# Designing a minibinder against a ChsH2 C-terminal OB-fold domain-containing protein

## The starting design and how it sat

The starting design was a 63-residue minibinder that laid two helices against a bacterial ChsH2 C-terminal OB-fold domain-containing protein. Every structure and effect described here came from computational prediction, and none was measured.

Target sequence: MPPEVLSAPLIVEFPFTRSTGPVLGAFLTGLRERVVLGARGSDGRVLCPPAEYDPVTAEELTELVPLGRLGTVTTWAWNERPRPYQPLDTPFAWVLVRLDGADTALLHALDAPRHAVHTGLRVAIRWAEERSGAITDIACFEPAPDTAEGPAV

Starting binder sequence: MEEFEELEEYTEEQKRRIDDLKYPAEYQDDLYKDDPRILKMVKEALKDLAENLLEEIKEDLER

Predicted starting complex, target first:
């Protein structure tokens, strides 16, 4: 069989592949088990996805914080023509979602009709059926069934 | 995310939303580095998100 891959040198532009650091590794492993982890920095902020190093001190982060599956859309952009390798194959919104308890946002797809998407929309993680420890273990977000005005206090 | 480097005129709400964009952009290479097709897609998505946010901020400032 011909080695066509070897004849295309532009395909390998950066020959190195680094393994994920221990903090991101823990985050991805957690996703396999439907656990979302953030990391707490020295300023008390919870970073999700977590950074390997504290943005303030540059020291390795060690305090992992479990988060839930609910969050709020902080920014969105409509994707009318999904391309191969994207999380959904029908039109969807790219969103930044701040999970409850996180002080940073997570990028993913939102499976919702265009007219329902807005900043402030409450959303929940939809987990992939088969998970391998990758960001694709989150299949997408979807509108949350319970809103802020729903539950009695 | 160089479009947001001059932030002295933004409200605290606008600053938070800009920070939401900067954080994923800072870590996108590490999170997606094993698949260059996904990494490219993520960078394009973040660019679209940043352009939409910037346009919204510009409209708010002109009101």
């Amino acid at each position: 069989m011909p080695p066509e891959v070897l004849s295309a040198p532009l395909i390998v532009e950066f020959p190195f592949t680094r393994s994920t650091g221990p903090v991101l590794g823990a985050f991805l492993t957690g996703l396999r088990e439907r656990v979302v982890l953030g990391a707490r920095g020295s300023d008390g902020r919870v970073l999700c996805p977590p950074a390997e190093y504290d943005p303030v001190t540059a020291e390795e982060l060690t305090e992992l914080v479990p988060l839930g599956r609910l969050g709020t859309v902080t920014t969105w952009a409509w994707n009318e023509r999904p391309r191969p390798y994207q999380p959904l194959d029908t039109p969807f919104a790219w969103v930044l979602v701040r999970l409850d308890g996180a002080d940073t946002a997570l990028l993913h797809a939102l499976d919702a009709p265009r007219h329902a998407v807005h900043t402030g929309l409450r959303v929940a993680i939809r987990w992939a059926e088969e998970r391998s420890g990758a960001i694709t273990d989150i299949a997408c977000f979807e509108p949350a069934p319970d809103t802020a005005e729903g539950p009695a206090v | 995310m160089e479009e947001f480097e001059e932030l002295e005129e933004y409200t605290e709400e606008q600053k938070r939303r800009i920070d939401d964009l900067k954080y994923p952009a800072e870590y996108q290479d590490d999170l997606y580095k094993d698949d260059p097709r996904i990494l490219k897609m993520v960078k394009e998505a973040l660019k679209d998100l940043a352009e939409n946010l910037l346009e919204e901020i510009k409209e708010d400032l002109e009101r």

On the binder's first helix, D20 formed a salt bridge with target R98, Y23 lay against the target loop around P49, and L31 and Y32 made nonpolar contacts. On the second helix, M41 touched target Q86 and W94, while L49 rested on a strand surface formed by target T75, W76, A77, W94 and L96. All mutations were in the binder, and each candidate was made from the running best and compared with it.

## Candidate 1: L31->P + D48->T + L49->R + N52->Q

This candidate was expected to be a far weaker binder. It yielded no reliable pose, so its contacts could not be read. Proline at binder position 31 may have disrupted the first helix, and arginine at 49 brought a charge to a largely nonpolar site, but neither effect was isolated.

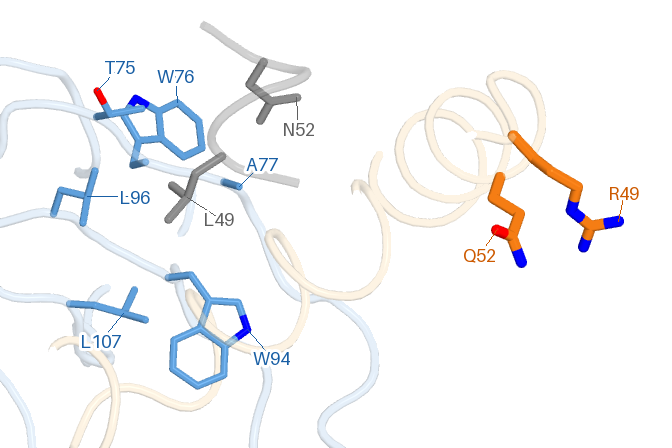
L49->R and N52->Q laid onto the earlier pose near target W76, A77 and W94, with old side chains in gray, new ones in orange and target residues in blue. The close-ups each come from a single predicted structure, whose polar contacts are dashed; the text follows the consensus of the predictions, so the two can differ.

## Candidate 2: D30->A + Y32->R + K33->P + L49->V

These mutations were expected to reduce affinity sharply, and the binder could not be placed with confidence. Binder Y32 had rested on target I135, and loop residue K33 had hydrogen-bonded to the backbone of target S19. Losing those side chains, or shortening the one at 49, could have contributed.

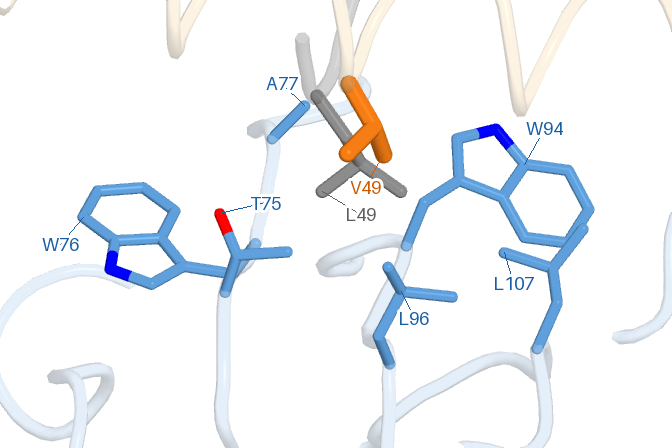
L49->V beside target T75, W76, A77, W94 and L96.

## Candidate 3: M41->E

Predicted affinity stayed about the same, and the starting design remained the running best. The glutamate gave up methionine's contact with target W94 but formed a salt bridge with target R83 and a hydrogen bond to target Q86. The pose shifted, and binder K33 stopped packing against target R18, so gains and losses may have cancelled.

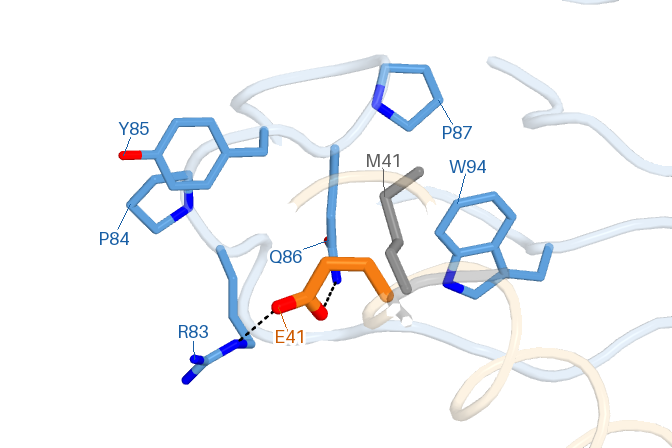
M41->E with target R83, Y85, Q86 and W94.

## Candidate 4: R17->H + Y23->F + Y27->H + K33->L

The binder was predicted to bind more weakly. Its H17 kept the hydrogen bond to the backbone of target T74, but F23, lacking tyrosine's hydroxyl, lost those to the backbone of target P49 and A51. Binder H27 only grazed target A51, L33 found no lasting partner, and the pose moved. The hydroxyl was a plausible part of the cost.

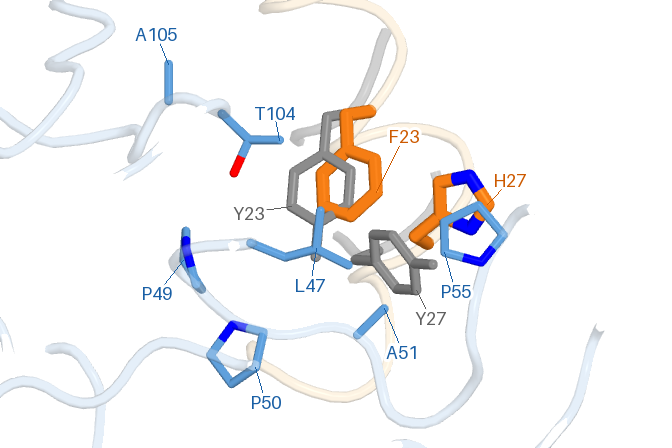
Y23->F and Y27->H beside target L47, P49, A51 and T104.

## Candidate 5: Y23->W + Y32->F + M41->F + L49->Y

A large drop in affinity was expected, and no trustworthy pose emerged. Tryptophan could not supply the hydroxyl of binder Y23, while positions 41 and 49 both received rigid rings. Crowding was a possible cause, though no contacts were available to confirm it.

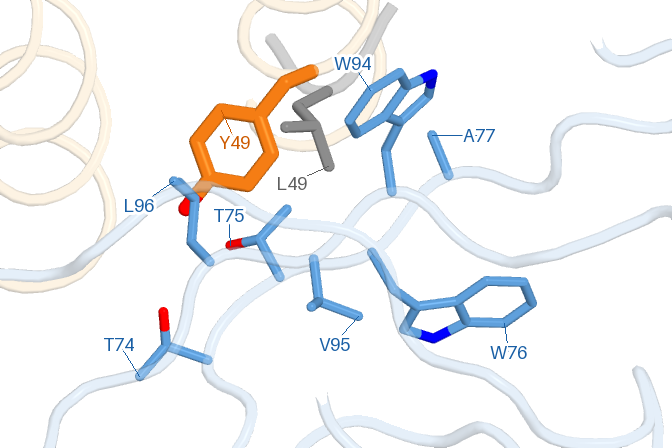
L49->Y laid onto the earlier pose near target T75, W76, W94 and L96.

## Candidate 6: P24->T

This mutation was expected to leave affinity essentially unchanged, and it was not kept. In the binder's first helix, threonine preserved proline's contact with target L96 and also reached target L107, while binder K33 lost its packing on target R18. The site did not appear to need a proline ring.

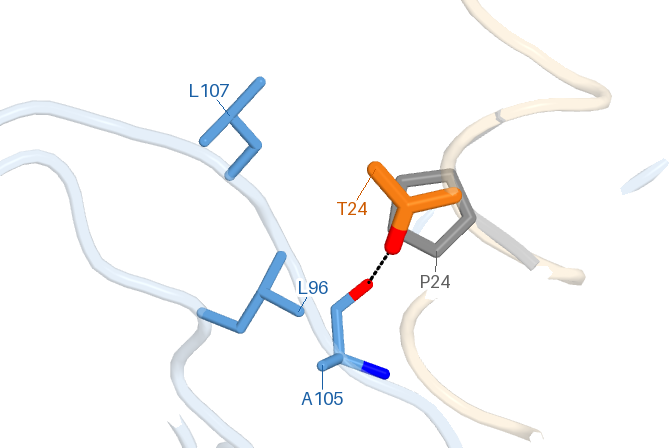
P24->T with target L96, A105 and L107.

## Candidate 7: L49->F

Phenylalanine was expected to make a weaker binder. It kept all of leucine's partners and added target V95 and L107, but binder L21 came away from target L96 and binder K33 from target R18. The ring may have been too bulky for the surrounding interface to settle. Touching more of the target did not guarantee a better prediction.

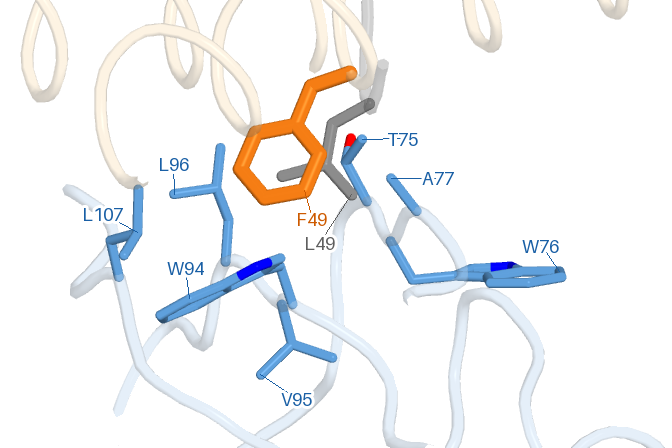
L49->F against target W76, W94, V95, L96 and L107.

## Candidate 8: D20->E + E26->R + Y27->M + V42->A

This combination was expected to enhance affinity, and it became the running best. Binder E20 kept the salt bridge with target R98, although it lost aspartate's contacts with target T74 and A105. The flexible M27 lay against both target P49 and A51, where tyrosine had packed only on A51. Binder R26 just brushed target P55, and A42 drew back from target L107.

Elsewhere, binder P24 reached target A105 and binder L49 reached target V95. The helices may have seated more closely, but no single mutation could be credited.

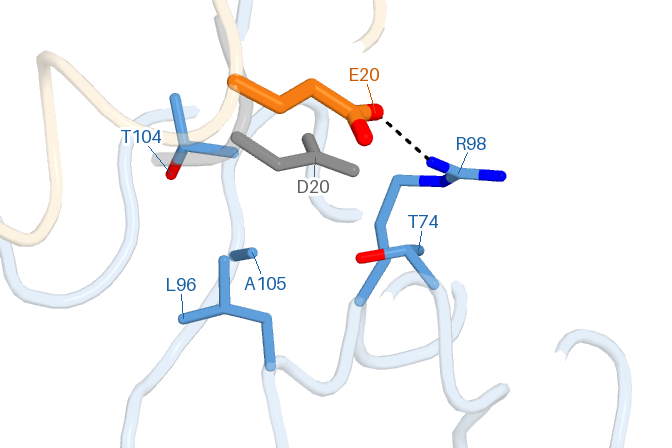
D20->E near target T74, R98 and A105.

## Candidate 9: R26->M + Q28->L + A42->V + L49->K

The candidate was predicted to bind much more weakly. Binder M26 gained contacts with target F14 and P55, and V42 with target W94 and L107. However, K49 lost leucine's packing on target W76, W94, V95 and L96, making a hydrogen bond to the W76 backbone instead. The pose shifted, suggesting that added grip elsewhere could not replace nonpolar cover of this patch.

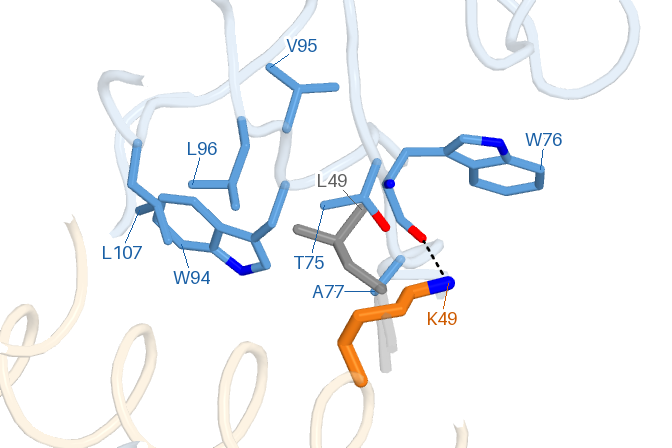
L49->K with target T75, W76, A77, W94 and L96.

## Candidate 10: M27->Q + K33->R + E44->W + L49->Q

A much weaker binder was expected here, and its placement was too uncertain to interpret. Polar glutamines replaced binder M27 and L49, both of which had covered nonpolar target surface. That was a reasonable explanation, although the changes at 33 and 44 could not be excluded.

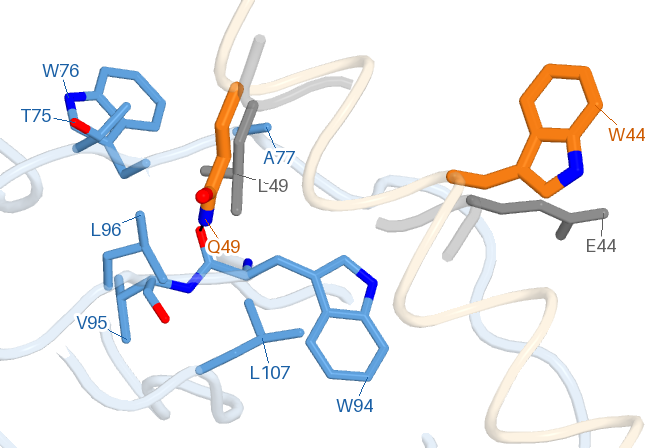
L49->Q and E44->W, with target W76, A77, W94 and L96 among the residues drawn.

## Candidate 11: M41->E

On this background the mutation was predicted to tighten binding, and it joined the running best. Binder M41 had been lying against target Y85 and Q86. Glutamate kept both contacts while adding the salt bridge to target R83 and the hydrogen bond to Q86. Binder E20 also gained target A105, and binder I38 gained target Y85.

In candidate 3, the same polar bonds had come with a shifted pose and the loss of target W94. Here they seemed to come without that price, illustrating how a mutation's value can depend on the rest of the design.

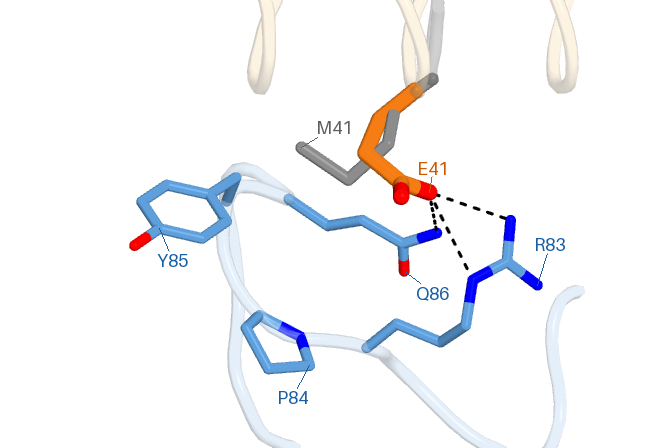
M41->E beside target R83, P84, Y85 and Q86.

## Candidate 12: D48->N

No real change in affinity was expected, so the running best stood. Aspartate and asparagine alike only skimmed target A77 from the binder's second helix. The charge at this peripheral position appeared to matter little.

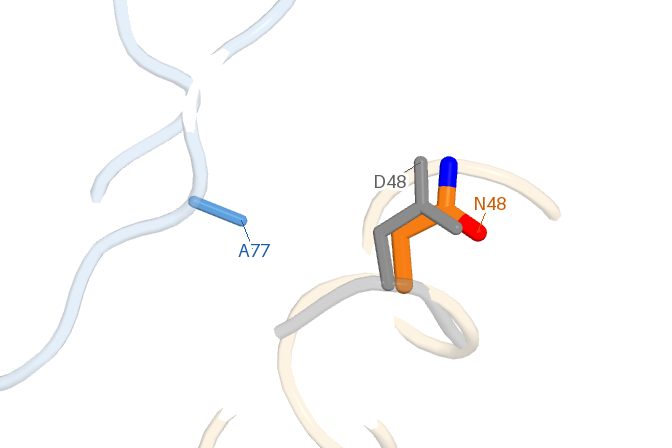
D48->N near target A77.

## Candidate 13: E2->H

The binder was predicted to bind about as tightly as before, and the mutation was dropped. Position 2 lay in the binder's N-terminal loop, where neither side chain made lasting contact with the target.

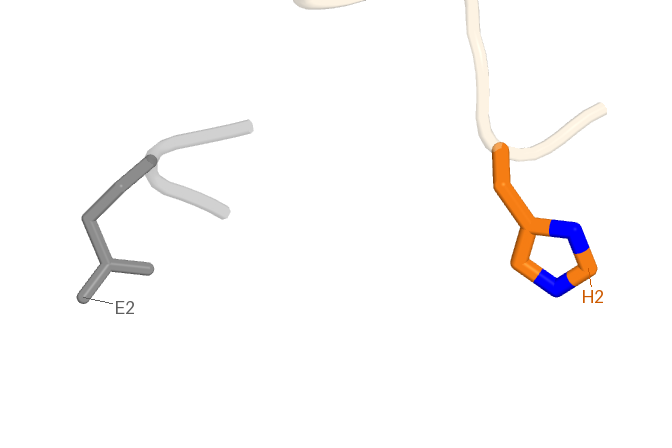
E2->H with the old binder laid onto the new pose and no target residue close enough to draw.

## Candidate 14: Y23->I + R37->L + I38->V + A45->W

This set was expected to reduce affinity greatly. Binder I23 lost tyrosine's backbone hydrogen bonds and its packing on target L47 and P49, leaving only a faint contact with target T104. Binder L37 gave up arginine's hydrogen bond to target Y85, though V38 still touched that ring. The bulky W45 reached target Q86 as well as W94, but the pose shifted. Losing the tyrosine anchor probably contributed.

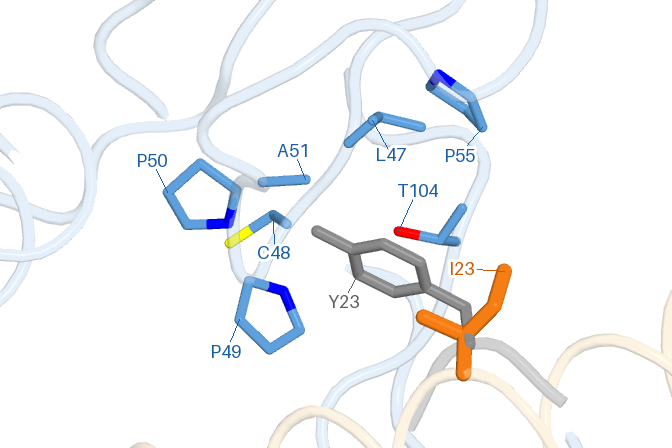
Y23->I with target L47, P49, A51 and T104.

## Candidate 15: L49->I

Isoleucine was expected to be roughly neutral for affinity, and it was not adopted at this point. It covered nearly the same patch as leucine, missing only target A77. Binder L46 gained contact with target L96 as binder L21 lost it. An aliphatic side chain of equal size seemed to be an even exchange.

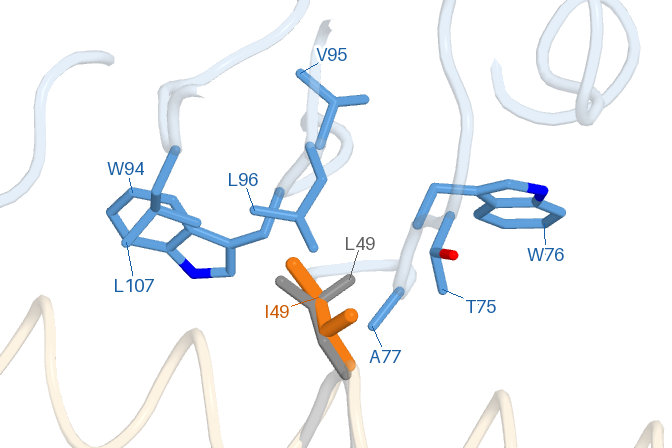
L49->I against target T75, W76, W94, V95 and L96.

## Candidate 16: Y23->V + M27->I + E41->Y + L49->I

Binding was predicted to be far weaker. Binder I27 and I49 preserved their predecessors' contacts. By contrast, V23 kept only target T104, and Y41 lay against target R83 and Q86 without glutamate's salt bridge or hydrogen bond. Since L49->I had been neutral alone, the lost polar anchors at binder positions 23 and 41 were the likelier causes.

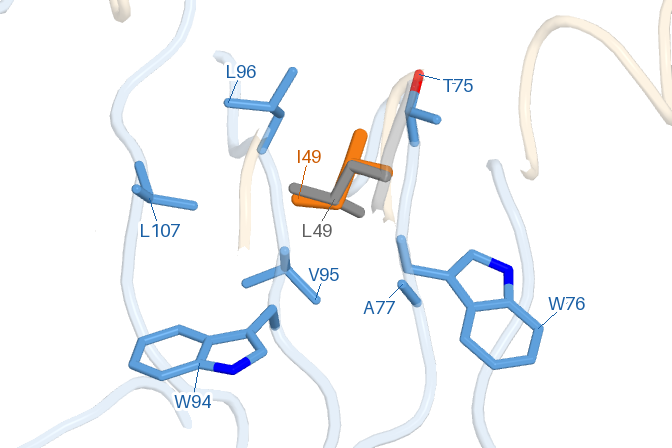
L49->I on the target surface around W76, A77, W94 and L96.

## Candidate 17: D30->E

Expected affinity hardly moved, leaving the running best in place. The longer side chain, on the binder's first helix, packed against target L24, which aspartate had barely reached. Binder M27 meanwhile lost target P49 and binder P24 lost target A105, possibly offsetting the gain.

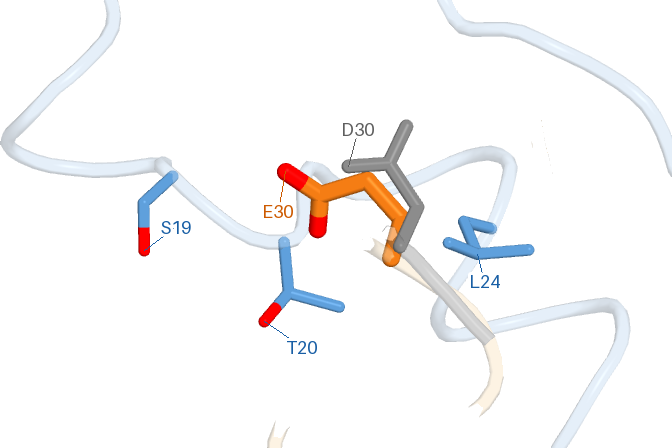
D30->E near target S19, T20 and L24.

## Candidate 18: Q28->M + Y32->R + E41->I + L49->A

This candidate was expected to be a considerably weaker binder. Its A49 retained packing only on target W76, and I41 traded the salt bridge with target R83 for nonpolar contact with target W94. Binder R32 left target I135 and hydrogen-bonded to the backbone of target L107, while M28 remained marginal. New backbone hydrogen bonds to target T75 apparently did not make up for the losses.

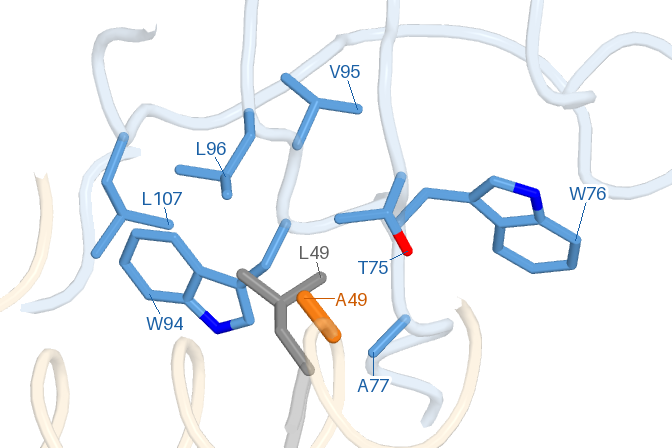
L49->A with target T75, W76, W94 and L96.

## Candidate 19: P24->A + R37->E + I38->Q + L49->I

These mutations were expected to enhance affinity, and all were carried into the running best. Binder I49 covered the same strand surface as leucine. Binder E37 and Q38 both rested on target Y85, although arginine's hydrogen bond to it was gone, and A24 only lightly touched target L96 and A105. Elsewhere, binder R17 gained a hydrogen bond to target T75 and binder Q28 packed against target L107.

The contacts did not clearly explain the improvement. Alanine may have favored a more regular first helix than proline, but that was not tested alone.

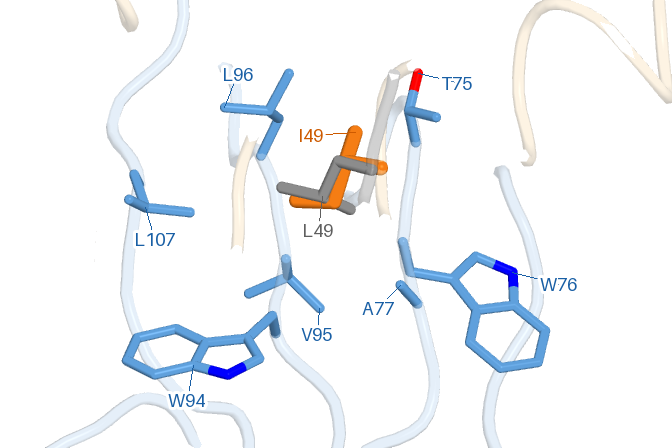
L49->I among target T75, W76, A77, W94, V95 and L96.

## The final design

Candidate 19 was the overall best. It had a confidently modelled interface and was predicted to bind far more tightly than the starting design. It carried D20->E + P24->A + E26->R + Y27->M + R37->E + I38->Q + M41->E + V42->A + L49->I.

Final binder sequence: MEEFEELEEYTEEQKRRIDELKYAARMQDDLYKDDPEQLKEAKEALKDIAENLLEEIKEDLER

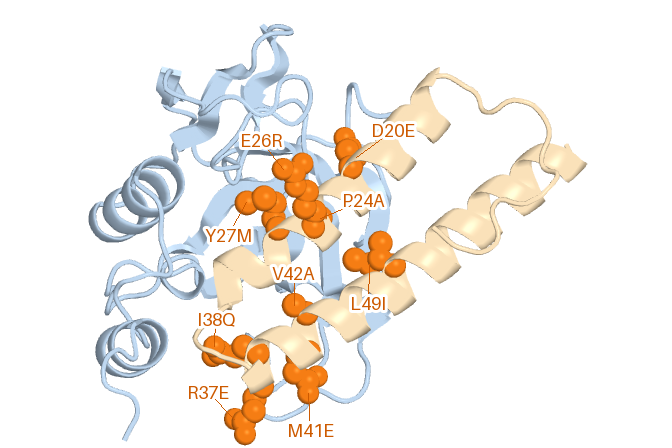
The final complex, with the target in pale blue, the binder in pale orange and side chains that differ from the start as orange spheres.

## What this target wants from a binder

The predictions favored a medium-sized aliphatic side chain, leucine or isoleucine, at binder position 49, covering target T75, W76, A77, W94, V95 and L96. Phenylalanine alone was predicted to weaken binding. Every candidate with a smaller, polar or charged residue there fared much worse, though each carried other mutations too.

They also favored tyrosine at binder position 23, with its ring against target L47 and T104 and its hydrogen bonds to the backbone of target P49 and A51. Every replacement came in a poorer candidate, again never alone. Nearby, binder M27, L31 and Y32 supplied nonpolar cover for target P49, A51 and I135.

Acidic residues suited the target's arginines, with binder E13 and E20 facing target R98 and binder E41 facing target R83. The predicted benefit of E41 was the only gain isolated by a single mutation, and it depended on the background. Small residues were accommodated at binder positions 24 and 42, while the changes tried singly at 2, 30 and 48 made little difference. Overall, the predictions argued against crowding or emptying the site at 49, removing the tyrosine at 23, or trading the salt bridge at 41 for nonpolar bulk.